Scientist: The target is a nucleotidyltransferase from Chitinophagaceae.

Target sequence: MDIEHPEFLNFLRCAKENKLRYLCIGGYAVNYYGFHRMTEDLDVWIAPTNQNKDCFFNTMLCMGYTESEFEDIKKEDFTTYFMCSLGGRPNVIDVLTILHHSLNFDEAEKNMTIHSLNNSIELKMVSYELLKETKLSSHRPKDLWDISQLEKLRNNR

Starting minibinder: MIFIFSIASLKKDSSSKSLAEEVLEILNNDLSPEEIRERIRRLKDAFSGSKEAYEIIRFLRKIFFI

Here is the predicted structure of the unmutated complex.
Amino acid sequence: MDIEHPEFLNFLRCAKENKLRYLCIGGYAVNYYGFHRMTEDLDVWIAPTNQNKDCFFNTMLCMGYTESEFEDIKKEDFTTYFMCSLGGRPNVIDVLTILHHSLNFDEAEKNMTIHSLNNSIELKMVSYELLKETKLSSHRPKDLWDISQLEKLRNNR
Amino acid sequence: MIFIFSIASLKKDSSSKSLAEEVLEILNNDLSPEEIRERIRRLKDAFSGSKEAYEIIRFLRKIFFI
Repeated sequence: MDIEHPEFLNFLRCAKENKLRYLCIGGYAVNYYGFHRMTEDLDVWIAPTNQNKDCFFNTMLCMGYTESEFEDIKKEDFTTYFMCSLGGRPNVIDVLTILHHSLNFDEAEKNMTIHSLNNSIELKMVSYELLKETKLSSHRPKDLWDISQLEKLRNNR
Repeated sequence: MIFIFSIASLKKDSSSKSLAEEVLEILNNDLSPEEIRERIRRLKDAFSGSKEAYEIIRFLRKIFFI
């Protein structure tokens, strides 16, 4: 799995430096587990707490965003639905606090997978089991095909 | 470029009041994936051309894995 986009690497570095609690989801998590799909966005689930809001604010400053660009974030309540897109098309970072109400960030974080991209940059992501559950529950034919292929790869290793 | 959305900020924007109400119904009710997809389709039709609605629909798909 390759994360080569400079803005994505900058986010991951700054998130680690500022202790942002997050889990990668979506295409990059899928690619880590062996689907090998084209993906353009970095999808990031963050802990839905106002303490993590402070870490997110500091992460954005670390990335080079100005305080005026994110001033209104200080007023937001991260304990409920918050959504943010960073960057320019086609490669954006999508950040969100709440996923489907049956999912709990703290439980997902306990089971996270950590992938080292290099000596100083890591990618934290949802577990294979959680990713599999989300794709099965979607009932999309493409997702069902992807799970079938992934199960074959993991069983043959 | 930066886009920031929250339910509170949607309620404050007069151009998005009916959008915010529809989104809250999706978020606050235990709907089936099929009904969520149908409501998203209705949102796309009703708010065609709205950049805000486009971004919100993208996030709804991510929230519900659809």

Colleague: All structures and effects here are computed predictions, and none has been confirmed by experiment.

Scientist: What does F to Y at position 5, in the binder's strand, do?

Colleague: Predicted affinity is essentially unchanged, so F5 stays. Either ring rests against target M83, with the same backbone hydrogen bond to it. The added hydroxyl finds no partner on the target.

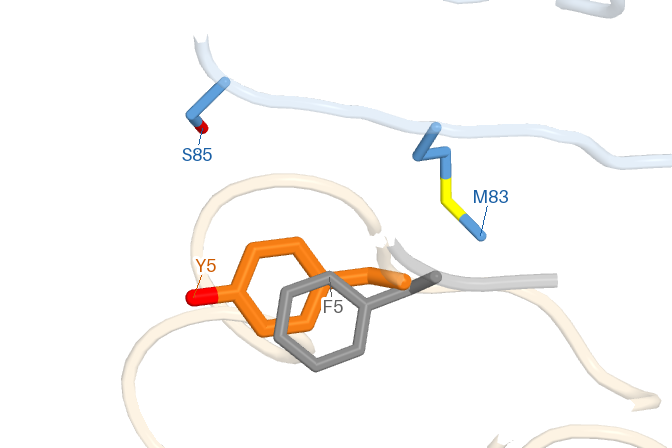
F to Y at position 5 beside target M83 and S85, with the old side chain gray, the new one orange and target residues blue. Only one of the repeated predictions is pictured each time, with dashes for its possible hydrogen bonds; the description keeps to bonds found in a majority of the models.

Scientist: And R to E at position 58, in the binder's fourth helix?

Colleague: The modelled interface deteriorates. R58 forms salt bridges with target D41 and D94 and a hydrogen bond with S85, while E58 holds no lasting contact. Those aspartates probably call for a positive charge, even with target R89 nearby.

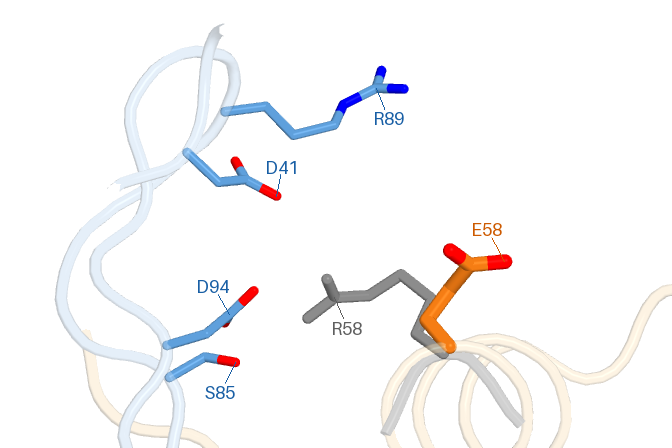
R to E at position 58, with target D41, S85, R89 and D94.

Scientist: What about I to V at position 63, in the same helix?

Colleague: This is predicted to bind more tightly and becomes the best design so far. Valine keeps the packing on target Y81 and L99 and the backbone hydrogen bond to H100, while trading contact with M83 for packing on H100. Binder F59 now reaches target Y81, and binder K62 reaches L96. The smaller side chain may let the helix settle more snugly.

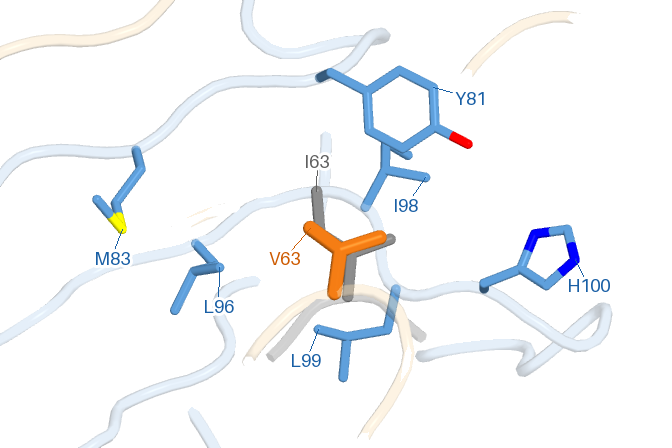
I to V at position 63, with target Y81, M83, L99 and H100.

Scientist: With V63 in place, how does P to L at position 33, in the third helix, fare?

Colleague: Predicted affinity decreases. The proline nestles against target S138 and H139, whereas leucine only grazes H101 and S137. Binder E34 also loses its hydrogen bond to H139. The compact ring seems to fit this spot better.

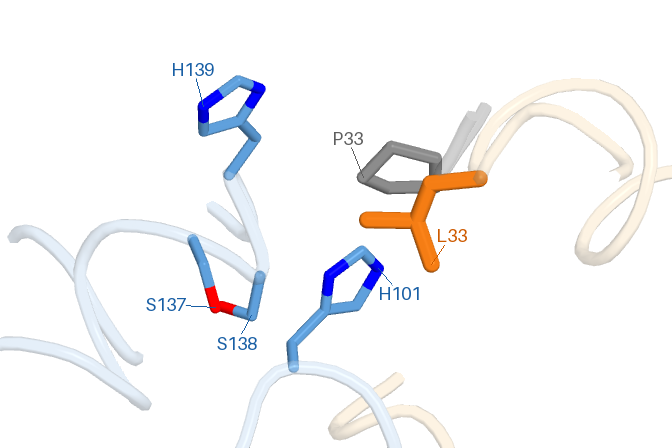
P to L at position 33, with target H101, S137, S138 and H139.

Scientist: Take A to R at position 8, in the first helix.

Colleague: The modelled interface is about as good as before, so A8 remains. Alanine hardly reaches target E76. Arginine makes a salt bridge with it but lies against the like-charged K75, and binder E55 loses its salt bridge to target R89. Gains and losses may cancel.

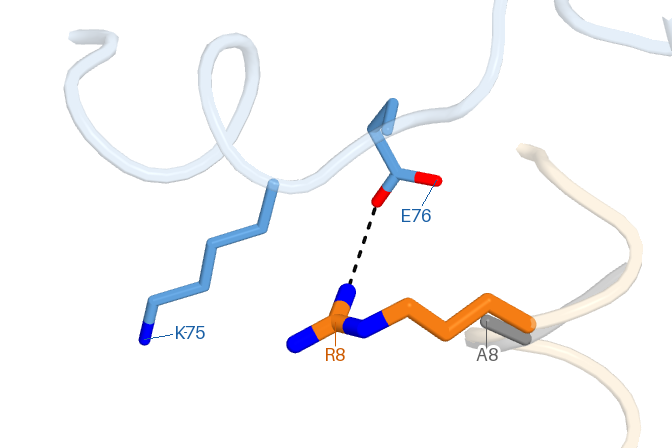
A to R at position 8, with target K75 and E76.

Scientist: What happens with D to P at position 30, in a binder loop?

Colleague: The mutation is computed to be neutral and is set aside. Neither residue touches the target consistently. Elsewhere, the backbone of binder I66 gains a hydrogen bond to target R140, while binder R37 comes near that same positive charge.

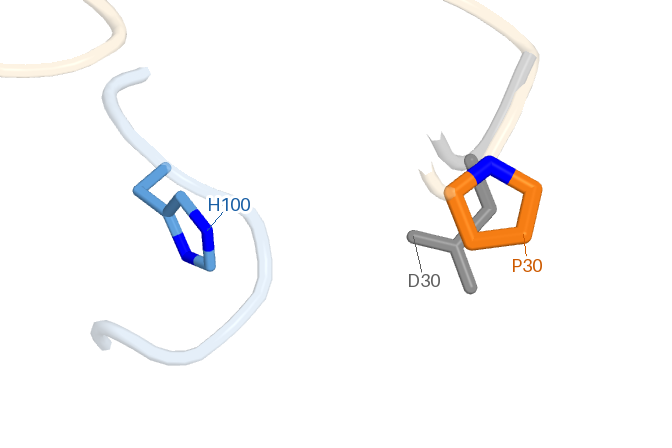
D to P at position 30, with target H100.

Scientist: And S to K at position 9, in the first helix?

Colleague: The modelled interface improves, and K9 joins V63 in the best design so far. Serine has no stable target contact, and lysine just brushes target D72 and E76. Attraction to those acids is plausible, though no salt bridge forms. The hydrogen bond from binder I66 to target R140 appears again, but it brought no net gain in the previous trial.

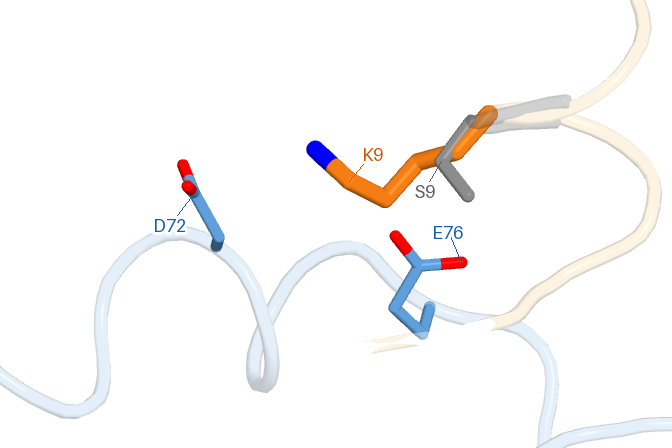
S to K at position 9, with target D72 and E76.

Scientist: Back in the strand, what comes of F to Q at position 3?

Colleague: Predicted affinity decreases sharply. Glutamine preserves the backbone hydrogen bond to target S85 but loses the ring's packing on M83, and binder F59 slips off target L96. Strand pairing apparently needs the support of a hydrophobic side chain here.

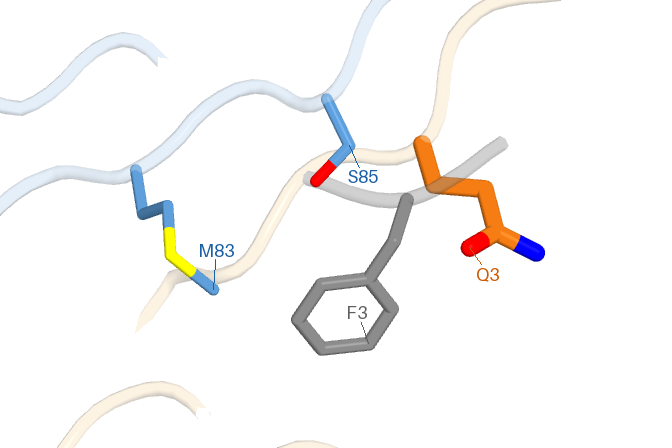
F to Q at position 3, with target M83 and S85.

Scientist: How about F to W at position 59, in the fourth helix?

Colleague: That design is predicted to bind more weakly. Phenylalanine lies against target Y81, M83 and L96, and tryptophan loses L96. The larger ring may sit less well in this hydrophobic patch.

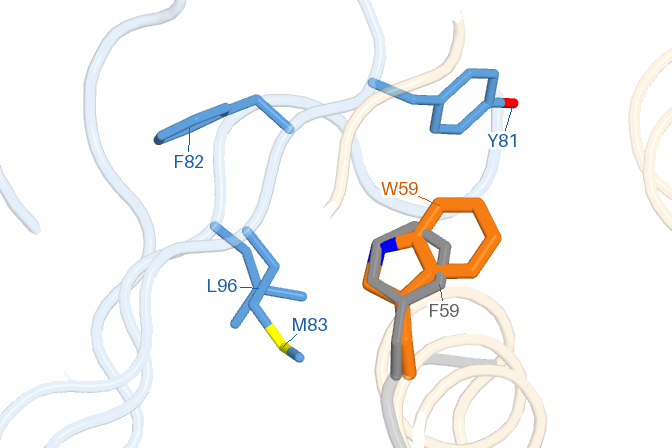
F to W at position 59, with target Y81, M83 and L96.

Scientist: What does I to A at position 66, the binder's last residue, do?

Colleague: Predicted affinity holds about level, and I66 is retained. The backbone hydrogen bond to target R140 gives way to faint contacts with I25, G26 and T134. Binder F65 moves from target L99, L103 and T134 to S138 and R140, suggesting that the tail has more than one workable arrangement.

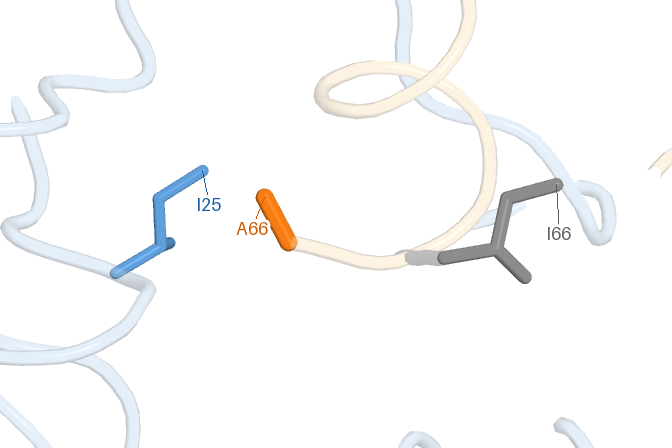
I to A at position 66, with target I25 and the old binder overlaid on the new pose.

Scientist: And S to N at position 6, in the strand?

Colleague: The modelled interface deteriorates badly. Like serine, asparagine hydrogen bonds to target E76, and it adds packing on E76 and F82 and a hydrogen bond to the Y81 backbone. These contacts don't explain the drop, though the larger side chain might strain the fit.

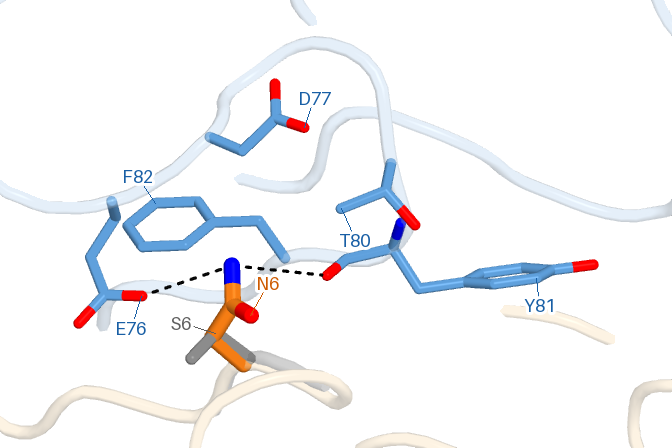
S to N at position 6, with target E76, Y81 and F82.

Scientist: Returning to the fourth helix, what about F to H at position 59?

Colleague: It is computed to be strongly unfavorable. Histidine stays on target M83 and hydrogen bonds to S85 and D94, but gives up Y81 and L96. Binder F3 also leaves M83. Polar bonds seem a poor exchange for hydrophobic packing, and phenylalanine does best of the rings tried here.

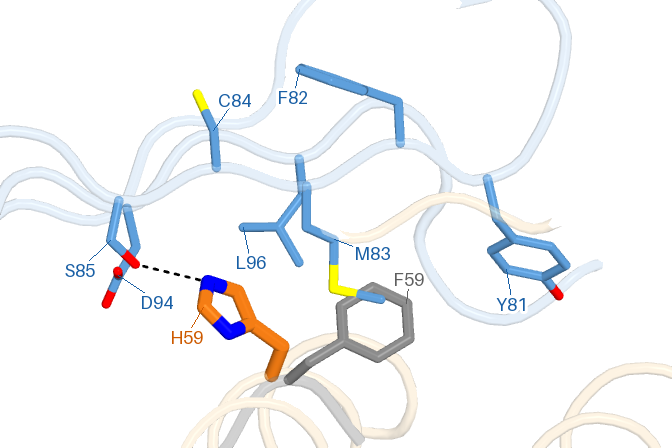
F to H at position 59, with target Y81, M83, S85, D94 and L96.

Scientist: What follows from F to A at position 64, at the end of that helix?

Colleague: Predicted affinity decreases steeply. Alanine still touches target H100, as the ring does, but binder F3, I7 and K62 lose their packing on target M83, Y81 and L96, respectively. The ring's bulk may help hold the wider binding face in shape.

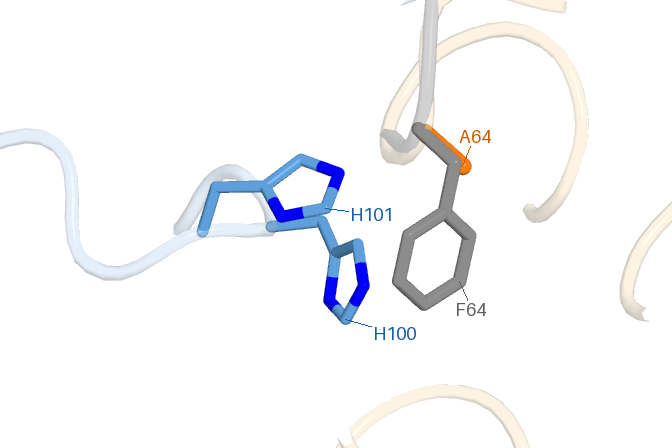
F to A at position 64, with target H100 and H101.

Scientist: And L to P at position 27, in the second helix?

Colleague: The binder is predicted to bind far more weakly. Leucine sits against target Y81, and proline loses that contact, as does binder I7, although binder L24 moves in. Binder R58 also loses its salt bridge to target D41. Proline lacks a backbone NH and probably distorts the helix.

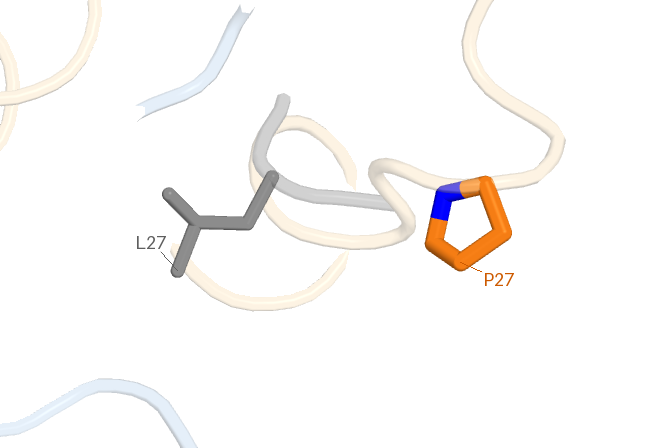
L to P at position 27, with the old binder overlaid on the new pose and no target residue near enough to draw.

Scientist: What about F to L at position 64?

Colleague: This is computed to be unfavorable, though less so than alanine. Leucine keeps contact with target H100, but binder F3, K62 and F65 come away from target M83, L96 and L99, respectively. Its hydrophobic bulk seems to replace the ring only in part.

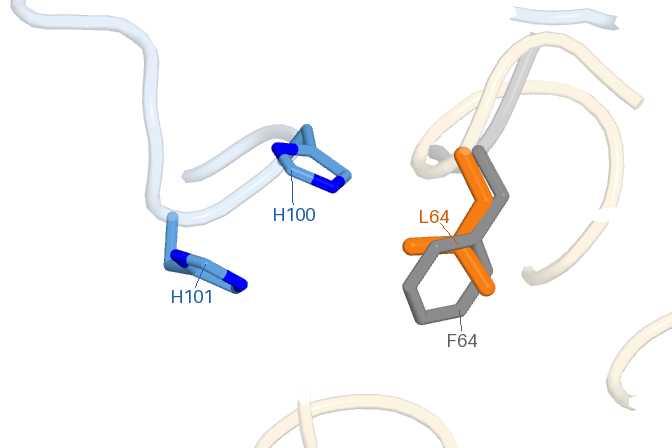
F to L at position 64, with target H100 and H101.

Scientist: And E to R at position 34, in the third helix?

Colleague: The modelled interface shows no real change, so E34 stays. Its hydrogen bond to target H139 disappears with arginine, as does the packing of binder P33 on S138 and H139. Those contacts look dispensable, so losing them probably doesn't by itself explain the earlier result with leucine at position 33.

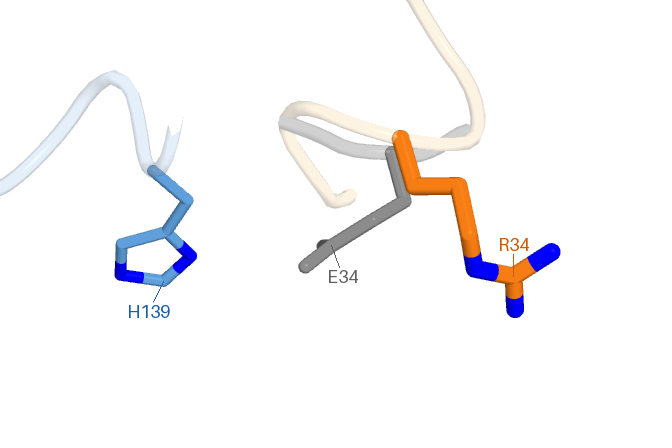
E to R at position 34, with target H139.

Scientist: Which design comes out best overall?

Colleague: The one carrying I to V at position 63 and S to K at position 9. It is predicted to bind much more tightly than the start, with a confidently modelled interface.

Final sequence: MIFIFSIAKLKKDSSSKSLAEEVLEILNNDLSPEEIRERIRRLKDAFSGSKEAYEIIRFLRKVFFI

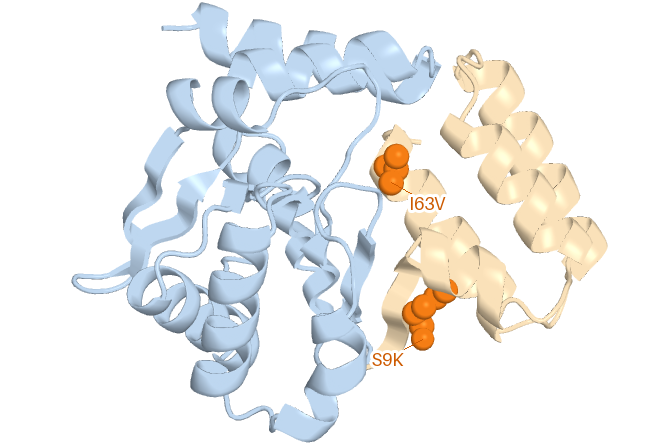
The final complex, with the target pale blue, the binder pale orange and the side chains that differ from the start as orange spheres.

Scientist: So what does this target want from a binder?

Colleague: The predictions favor a strand paired with target M83 and S85, with hydrophobic F3 covering M83 and small S6 reaching E76. They favor binder F59 on the Y81, M83 and L96 patch, helical L27 against Y81, and compact V63 and aromatic F64 by H100. Positive side chains suit the acidic areas: binder R58 and K62 at the target's aspartates, and K9 near D72 and E76. Proline is preferred to leucine at binder position 33, while positions 5, 8, 30, 34 and 66 tolerate the mutations tried.

They disfavor a negative charge at binder position 58, polar replacements at 3 or 59, larger side chains at 6 or 59, smaller ones at 64, and proline at 27. Extra hydrogen bonds alone are no promise of higher predicted affinity.